# Mutating a nanobody against a bacterial PadR family regulator

Target, a PadR family transcriptional regulator: MSLEFILLGLLRRPASGYDLKKFFDEGIGYFWAAELSQIYPTLKRLEKRGWVRSRAAASKRGSGRRVYVTTPAGRRALREWLRGEPQFGDERFAYLAQVYFMDELKDLRQTIRFFGRMRDHFATKLDALRMLDRRWAEADPRYPDDLPTSELHLQLTLRKGLLSLEAHVLWCDEAIRRMGARLPGAKPRRPQPKRAS

Starting nanobody: QVQLQESGGGLVQAGGSLRLSCAASGTIFRFYRMGWYRQAPGKERELVAGIDTGGNTFYADSVKSRFTISRDNAKNTVYLQMNSLKPEDTAVYYCAAAWWAGPWNPYWGQGTQVTVSS

This is the structural model for those sequences.
Amino acid sequence: MSLEFILLGLLRRPASGYDLKKFFDEGIGYFWAAELSQIYPTLKRLEKRGWVRSRAAASKRGSGRRVYVTTPAGRRALREWLRGEPQFGDERFAYLAQVYFMDELKDLRQTIRFFGRMRDHFATKLDALRMLDRRWAEADPRYPDDLPTSELHLQLTLRKGLLSLEAHVLWCDEAIRRMGARLPGAKPRRPQPKRAS
Amino acid sequence: QVQLQESGGGLVQAGGSLRLSCAASGTIFRFYRMGWYRQAPGKERELVAGIDTGGNTFYADSVKSRFTISRDNAKNTVYLQMNSLKPEDTAVYYCAAAWWAGPWNPYWGQGTQVTVSS
Repeated sequence: MSLEFILLGLLRRPASGYDLKKFFDEGIGYFWAAELSQIYPTLKRLEKRGWVRSRAAASKRGSGRRVYVTTPAGRRALREWLRGEPQFGDERFAYLAQVYFMDELKDLRQTIRFFGRMRDHFATKLDALRMLDRRWAEADPRYPDDLPTSELHLQLTLRKGLLSLEAHVLWCDEAIRRMGARLPGAKPRRPQPKRAS
Repeated sequence: QVQLQESGGGLVQAGGSLRLSCAASGTIFRFYRMGWYRQAPGKERELVAGIDTGGNTFYADSVKSRFTISRDNAKNTVYLQMNSLKPEDTAVYYCAAAWWAGPWNPYWGQGTQVTVSS
């Protein structure tokens, strides 16, 4: 699973499981979500393999805070994974399955409302990524074309997220327009100029 | 969690110098990209200076050659040395910290006021 190798990459710098959760939520959550219930079992497996090591950190408030770091063996495993072929997961989108069977309801207005809810979902996520993109551009005069190569690789994943969500919103808008034109009492469709871009 | 506390602000005459400090707590400081930002009344917050985890620095054009950002990883502290201060440098100065492996989504300090009189 890719979570193991993501953790090997993140732990090239020492971090606790809680630190890693925070970095997923605030750093790379736009392409990979992870919960503590996934993170800690994965760290345990990596430690058993000798790919990470851990030590107890000083803590005044409770037990179980451990700091993890990727070992030389773990870094070799990470490099082998990075040299491999691109890994495509099994993509499963329940919302597409719902759209696929929407004719069962025999009510195009329900489908239009469903696309409205999807559009709102995607637009909210797109706004969040646009805020990150804007903040980075404002924070660093090297952004994006003069970033150091380590930050360039991170920015490439953000850029992919932006383009993908823009396409999802456009898809919803197009679908709503096409379905709206088919409703009883809809105005005749006007010729539309071809979109540039 | 990273918590940031700025200090060293105050009133200074034009042409003077001031050194801001930002102490970080709660995590491993050396793995954070650090920055100083400022906000004058009625204006948007703007970059002043940044320093990445490798020690590479960058500056807004308005402060180049006058300001120097540095970091002391042993003390979990980032500094802004401000020389040749101008009334236009009057603002609240904020420390920012973002983890090395993510987009720029920083934690912010509370800010420290710098006032440059003519």

Residues are numbered sequentially along each chain, not by an antibody scheme. All structures and binding changes here are computational predictions rather than observations.

The site combined helices and loops of the target. The nanobody's CDR3 lay against helical residues including Lys22, Phe23, Glu26, Leu132 and Trp136. CDR2 met the target's loop at Asp140, Pro141 and Arg142, while CDR1 reached Arg13, Pro14 and Glu151. Each mutant was made from the running best, initially the starting nanobody.

## 1. W100F

Introducing W100F gave a predicted decline in binding. Trp100, in CDR3, had packed against the target's Arg13. With the smaller phenylalanine the complex could not be modelled reliably, so no new contacts explained the decline. The mutation was dropped.

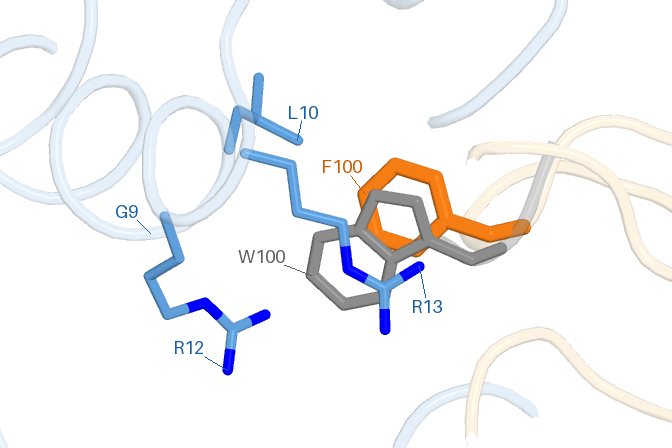
W100F near the target's Gly9, Leu10, Arg12 and Arg13, with the old side chain gray, the new one orange and target residues blue. Dashes in these pictures mark polar contacts in a single prediction; the text counts only contacts that most of the models share.

## 2. Y32L, P103I and N105R

With Y32L, P103I and N105R, predicted affinity stayed about level with the running best. In CDR3, Pro103 had rested on the target's Gly27, Tyr30 and Trp136, and Asn105 had hydrogen-bonded to Arg135. The binder shifted, leaving Ile103 only brushing the target, and neither Arg105 nor CDR1's Leu32 in lasting contact. New interactions, including a salt bridge from the binder's Arg33 to Asp140, may have offset the losses. None of the mutations was kept.

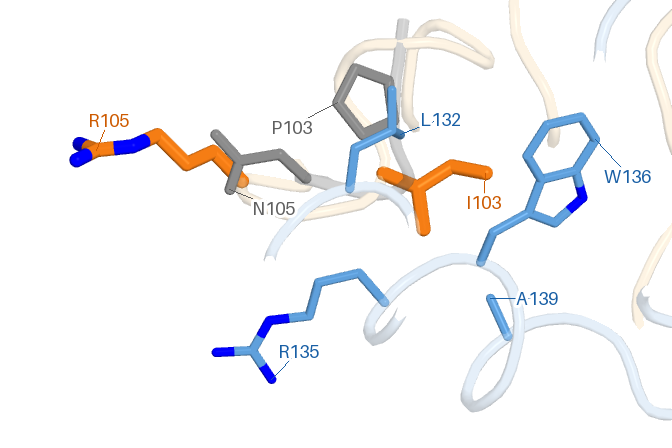
P103I and N105R near the target's Leu132, Arg135, Trp136 and Ala139, with the old binder superimposed on the new pose.

## 3. G102L

Applied to this binder, G102L was predicted to benefit binding. Gly102, in CDR3, had only grazed the target, whereas leucine packed against its Lys22, Phe23 and Glu26. A nonpolar side chain probably filled space that glycine left empty, meeting the aromatic ring and the carbon stems of the charged residues. Nearby, the binder's Asn105 gained a hydrogen bond to Glu26. This mutant became the running best.

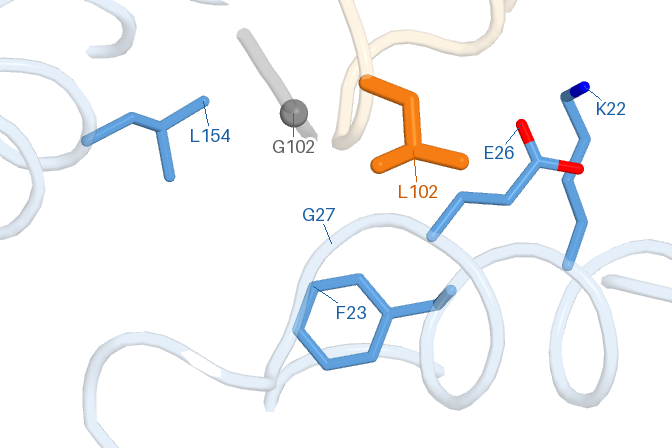
G102L among the target's Lys22, Phe23, Glu26, Gly27 and Leu154.

## 4. W99H and A101E

The computed binding call for W99H with A101E was a gain. Both sat in CDR3. His99 packed against the target's Phe23 as tryptophan had, while Glu101 traded alanine's packing there for light contact with Leu10, Arg12, Phe23 and Leu154. The binder's Trp104 also reached Leu154, which may have helped, but the two mutations' contributions could not be separated. Both were carried forward.

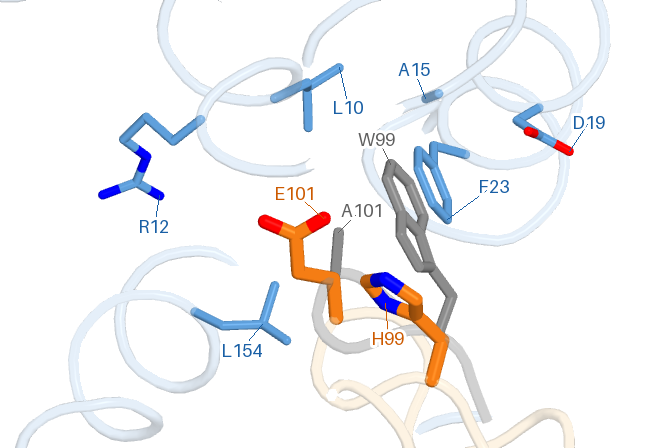
W99H and A101E near the target's Leu10, Arg12, Ala15, Asp19, Phe23 and Leu154.

## 5. I28W and D52R

Introducing I28W and D52R brought a steep decline in predicted binding. Ile28, in CDR1, had skimmed the target's Pro14, and Asp52, in CDR2, had formed a salt bridge with Arg142. The mutant had no trustworthy modelled pose. Placing a positive charge beside Arg142 was a plausible cause, although the bulky Trp28 could have contributed. Both mutations were discarded.

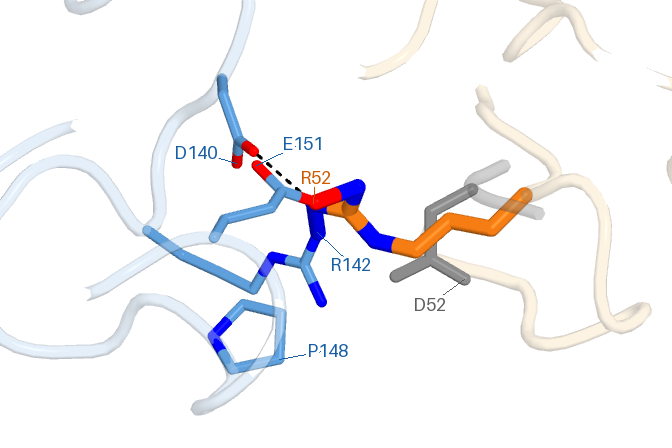
D52R near the target's Asp140, Arg142, Pro148 and Glu151.

## 6. I28L and D52E

For I28L with D52E, predicted affinity fell far below the running best. Leu28 still skimmed the target's Pro14, and Glu52 kept both the salt bridge to Arg142 and the like-charged neighbour Glu151. These contacts did not explain the loss, though glutamate's extra length may have fitted poorly. Neither mutation was retained.

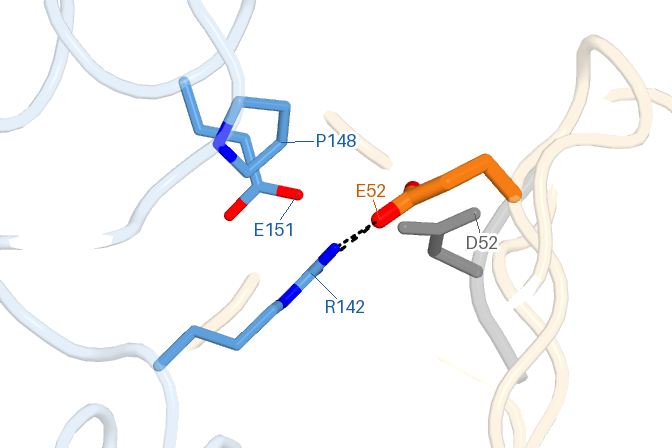
D52E beside the target's Arg142, Pro148 and Glu151.

## 7. Y32K and F58Y

Together, Y32K and F58Y were predicted to be roughly neutral. Unlike the tyrosine it replaced, Lys32 engaged the target, hydrogen-bonding to Ser150 and packing against Glu151. In CDR2, Tyr58 covered the target's Asp140, Pro141 and Arg142 just as phenylalanine had. However, the binder's Phe31 lost Arg13 and Pro14, so gains and losses in CDR1 may have cancelled. The running best stood.

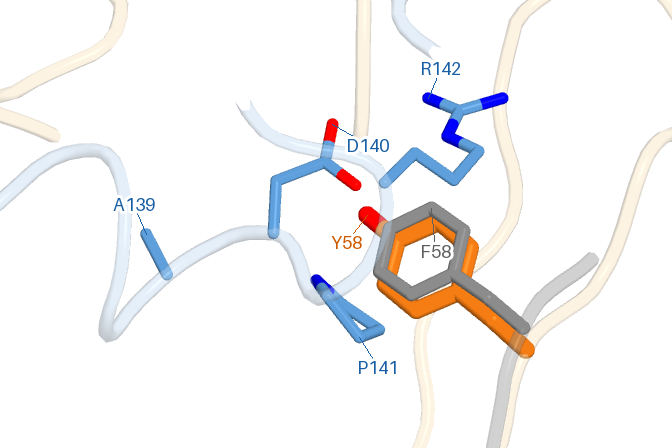
F58Y against the target's Ala139, Asp140, Pro141 and Arg142.

## 8. D52V

The computed call for D52V was a large loss. Uncharged valine could not form aspartate's salt bridge and made only glancing contact with the target's Arg142. This lone mutation isolated the importance of position 52, and suggested that the bridge was worth more than relief from the like charge of the target's Glu151. Asp52 stayed.

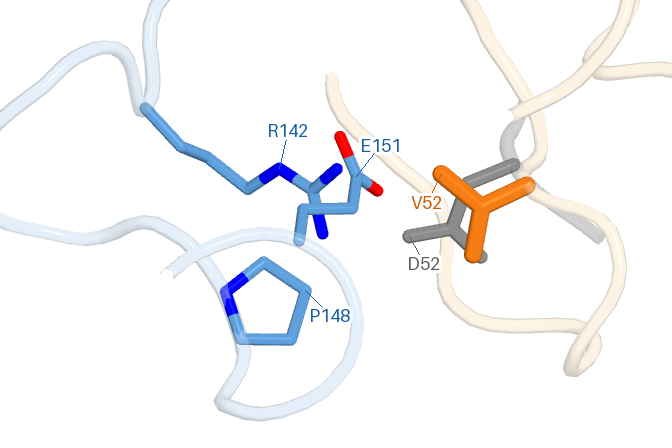
D52V near the target's Arg142, Pro148 and Glu151.

## 9. F31W and D52Y

Introducing F31W and D52Y sharply weakened predicted binding. In CDR1, Trp31 kept phenylalanine's contact with the target's Arg13 but lost Pro14. Tyr52 hydrogen-bonded to Asp140 and packed against it, Arg142 and Pro148. Those contacts apparently could not replace the salt bridge, though Trp31 may have shared the blame. Both mutations were dropped.

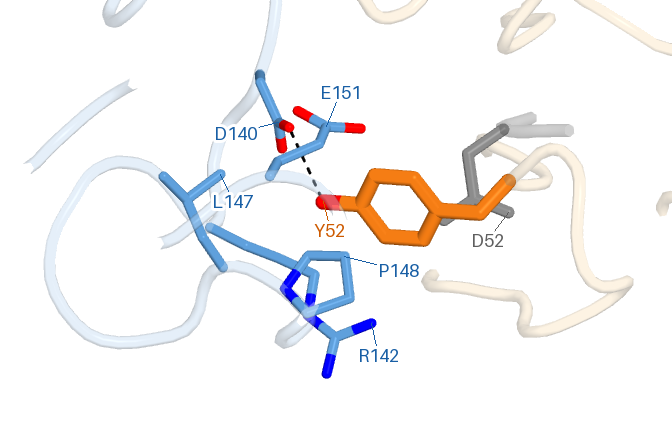
D52Y among the target's Asp140, Arg142, Leu147, Pro148 and Glu151.

## 10. F58Y

With F58Y alone, predicted affinity hardly departed from the running best. Either ring lay against the target's Asp140, Pro141 and Arg142, and the added hydroxyl found no hydrogen bond to the target. The shared aromatic face probably did the work. The mutation was not adopted here.

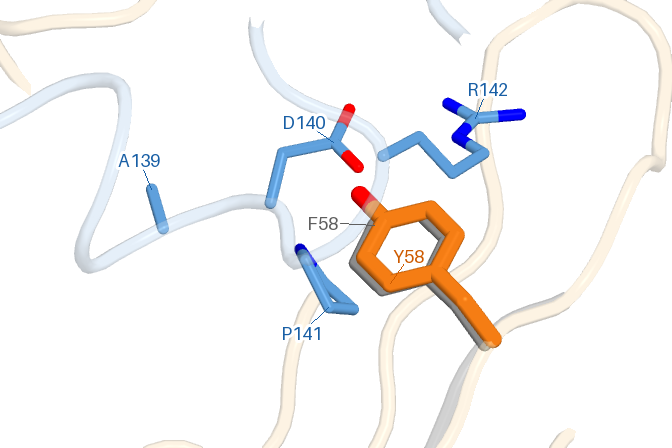
F58Y beside the target's loop at Ala139, Asp140, Pro141 and Arg142.

## 11. F58H, H99Y and P103L

Applied together, F58H, H99Y and P103L were predicted to be strongly detrimental. His58 preserved the loop contacts. Tyr99 left the target's Phe23 to pack against Arg13 and hydrogen-bond to the backbone of Pro14, while Leu103 kept proline's contact with Trp136 but exchanged Leu154 for Asp140. Losing nonpolar packing may have hurt, but no single mutation could be blamed. All were discarded.

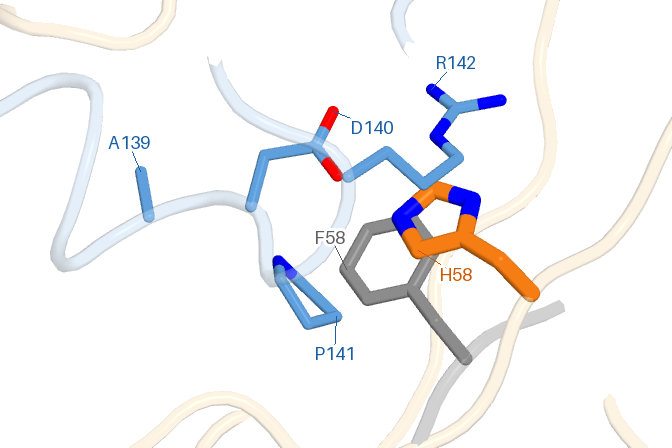
F58H against the target's Ala139, Asp140, Pro141 and Arg142.

## 12. F58Y and L102M

The computed call for F58Y with L102M was essentially no change. Tyr58 held the usual loop contacts. Met102 packed against the target's Phe23 and Glu26, as leucine had, and also reached Gly27. Either sizeable nonpolar side chain seemed able to fill this space. The running best was unchanged.

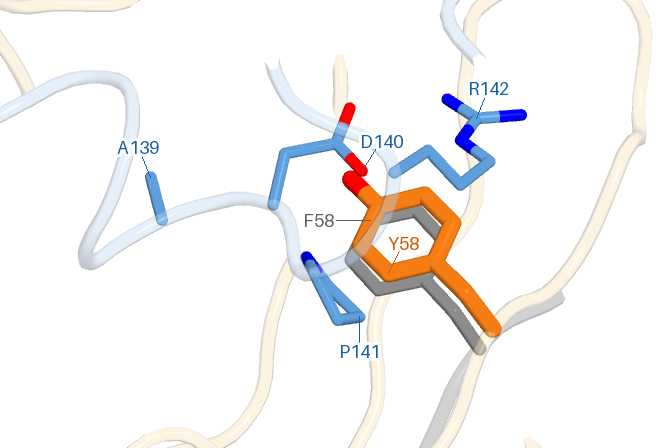
F58Y alongside the target's Ala139, Asp140, Pro141 and Arg142.

## 13. E101M

Introducing E101M produced no real shift in predicted binding. Glutamate had lightly touched the target's Leu10, Arg12, Phe23 and Leu154, whereas methionine settled against Leu10. The negative charge therefore seemed dispensable, but Glu101 remained.

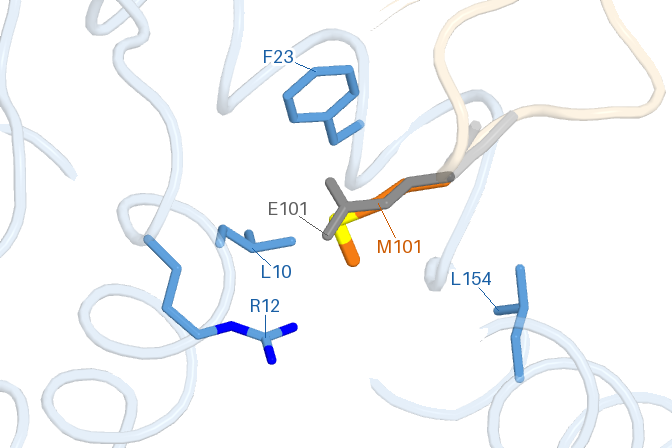
E101M near the target's Leu10, Arg12, Phe23 and Leu154.

## 14. F29V, F58Y and W100F

With F29V, F58Y and W100F, predicted affinity improved on the running best. Position 29, in CDR1, had no lasting target contact before or after, and Tyr58 kept the loop contacts. Phe100 retained tryptophan's packing against the target's Arg13 and added Ser150. The binder's Glu101 now packed against Leu10 and Phe23, and Leu102 regained Lys22, although Arg33 lost its salt bridge to Asp140.

A better-seated CDR3 may explain the gain. Earlier, F58Y alone had been neutral and W100F alone unfavorable, so the surrounding sequence probably mattered. All three mutations were carried forward.

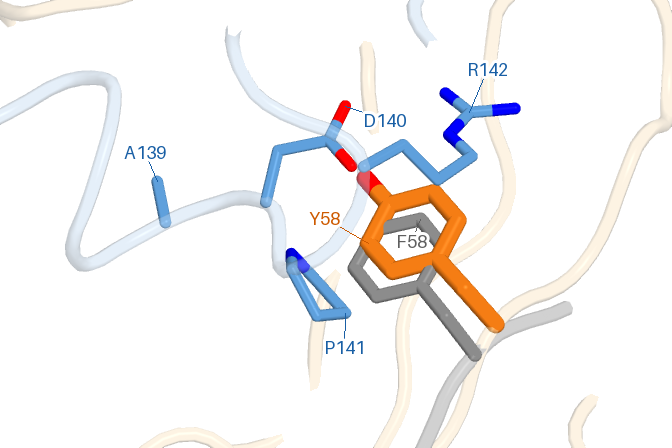
F58Y next to the target's Ala139, Asp140, Pro141 and Arg142.

## 15. F31L, L102P and W104L

In combination, F31L, L102P and W104L were predicted to be severely detrimental. Leu31 held the target's Pro14 but lost Arg13, and Pro102 abandoned Lys22, Phe23 and Glu26 for Leu132 and Trp136. In CDR3, Trp104 had hydrogen-bonded to the backbone of Glu26 and packed against Gly27, Tyr30, Leu132, Arg135, Trp136, Leu154 and Leu158. Leucine kept only Leu132 and Arg135. Shrinking this anchor probably hurt, though its effect was not isolated. None was kept.

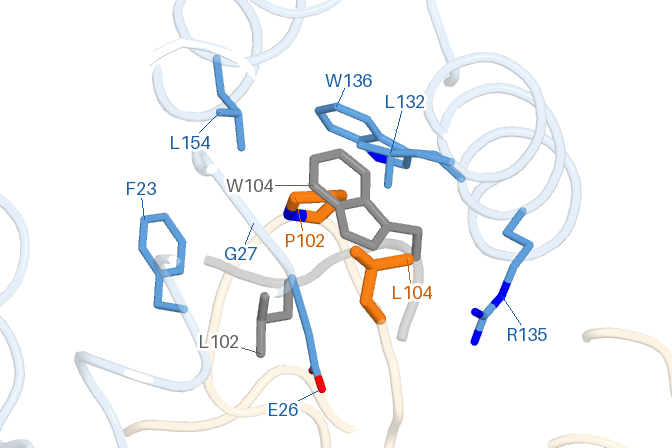
L102P and W104L among the target's Phe23, Glu26, Gly27, Leu132, Arg135, Trp136 and Leu154.

## The final design

The best design was mutant 14, carrying F29V, F58Y, W99H, W100F, A101E and G102L. Its interface was modelled with confidence, and it was predicted to bind far better than the starting nanobody.

Final sequence: QVQLQESGGGLVQAGGSLRLSCAASGTIVRFYRMGWYRQAPGKERELVAGIDTGGNTYYADSVKSRFTISRDNAKNTVYLQMNSLKPEDTAVYYCAAAHFELPWNPYWGQGTQVTVSS

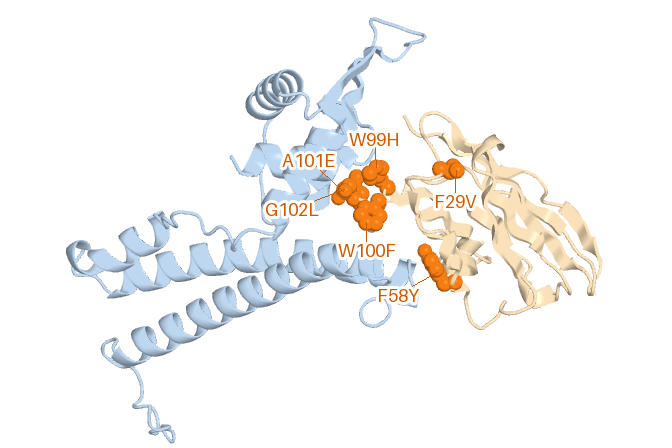
The final complex, with the target pale blue, the binder pale orange and side chains that differ from the start as orange spheres.

## What this target wants

The predictions favored a CDR3 that filled the target's helical surface. That meant a sizeable nonpolar side chain at binder position 102, leucine or methionine, against Phe23 and Glu26, with His99 also on Phe23. Pro103 and the broad ring of Trp104 covered Trp136 and Leu154, while Asn105 and Tyr107 hydrogen-bonded to Glu26 and Lys22. Position 101 accepted glutamate or methionine, and the preferred ring at 100 appeared to depend on context.

At the target's loops, the predictions favored the short, acidic Asp52 opposite Arg142, phenylalanine or tyrosine at 58 over Pro141, and Phe31 against Arg13 and Pro14. Arg33 supplied a positive partner for the target's Glu151.

The clearest thing to avoid was replacing Asp52, since every mutant that did so was predicted to bind far worse, even with glutamate. More tentatively, because the mutations came in groups, the predictions disfavored shrinking Trp104 or drawing positions 99 and 102 away from the target's Phe23.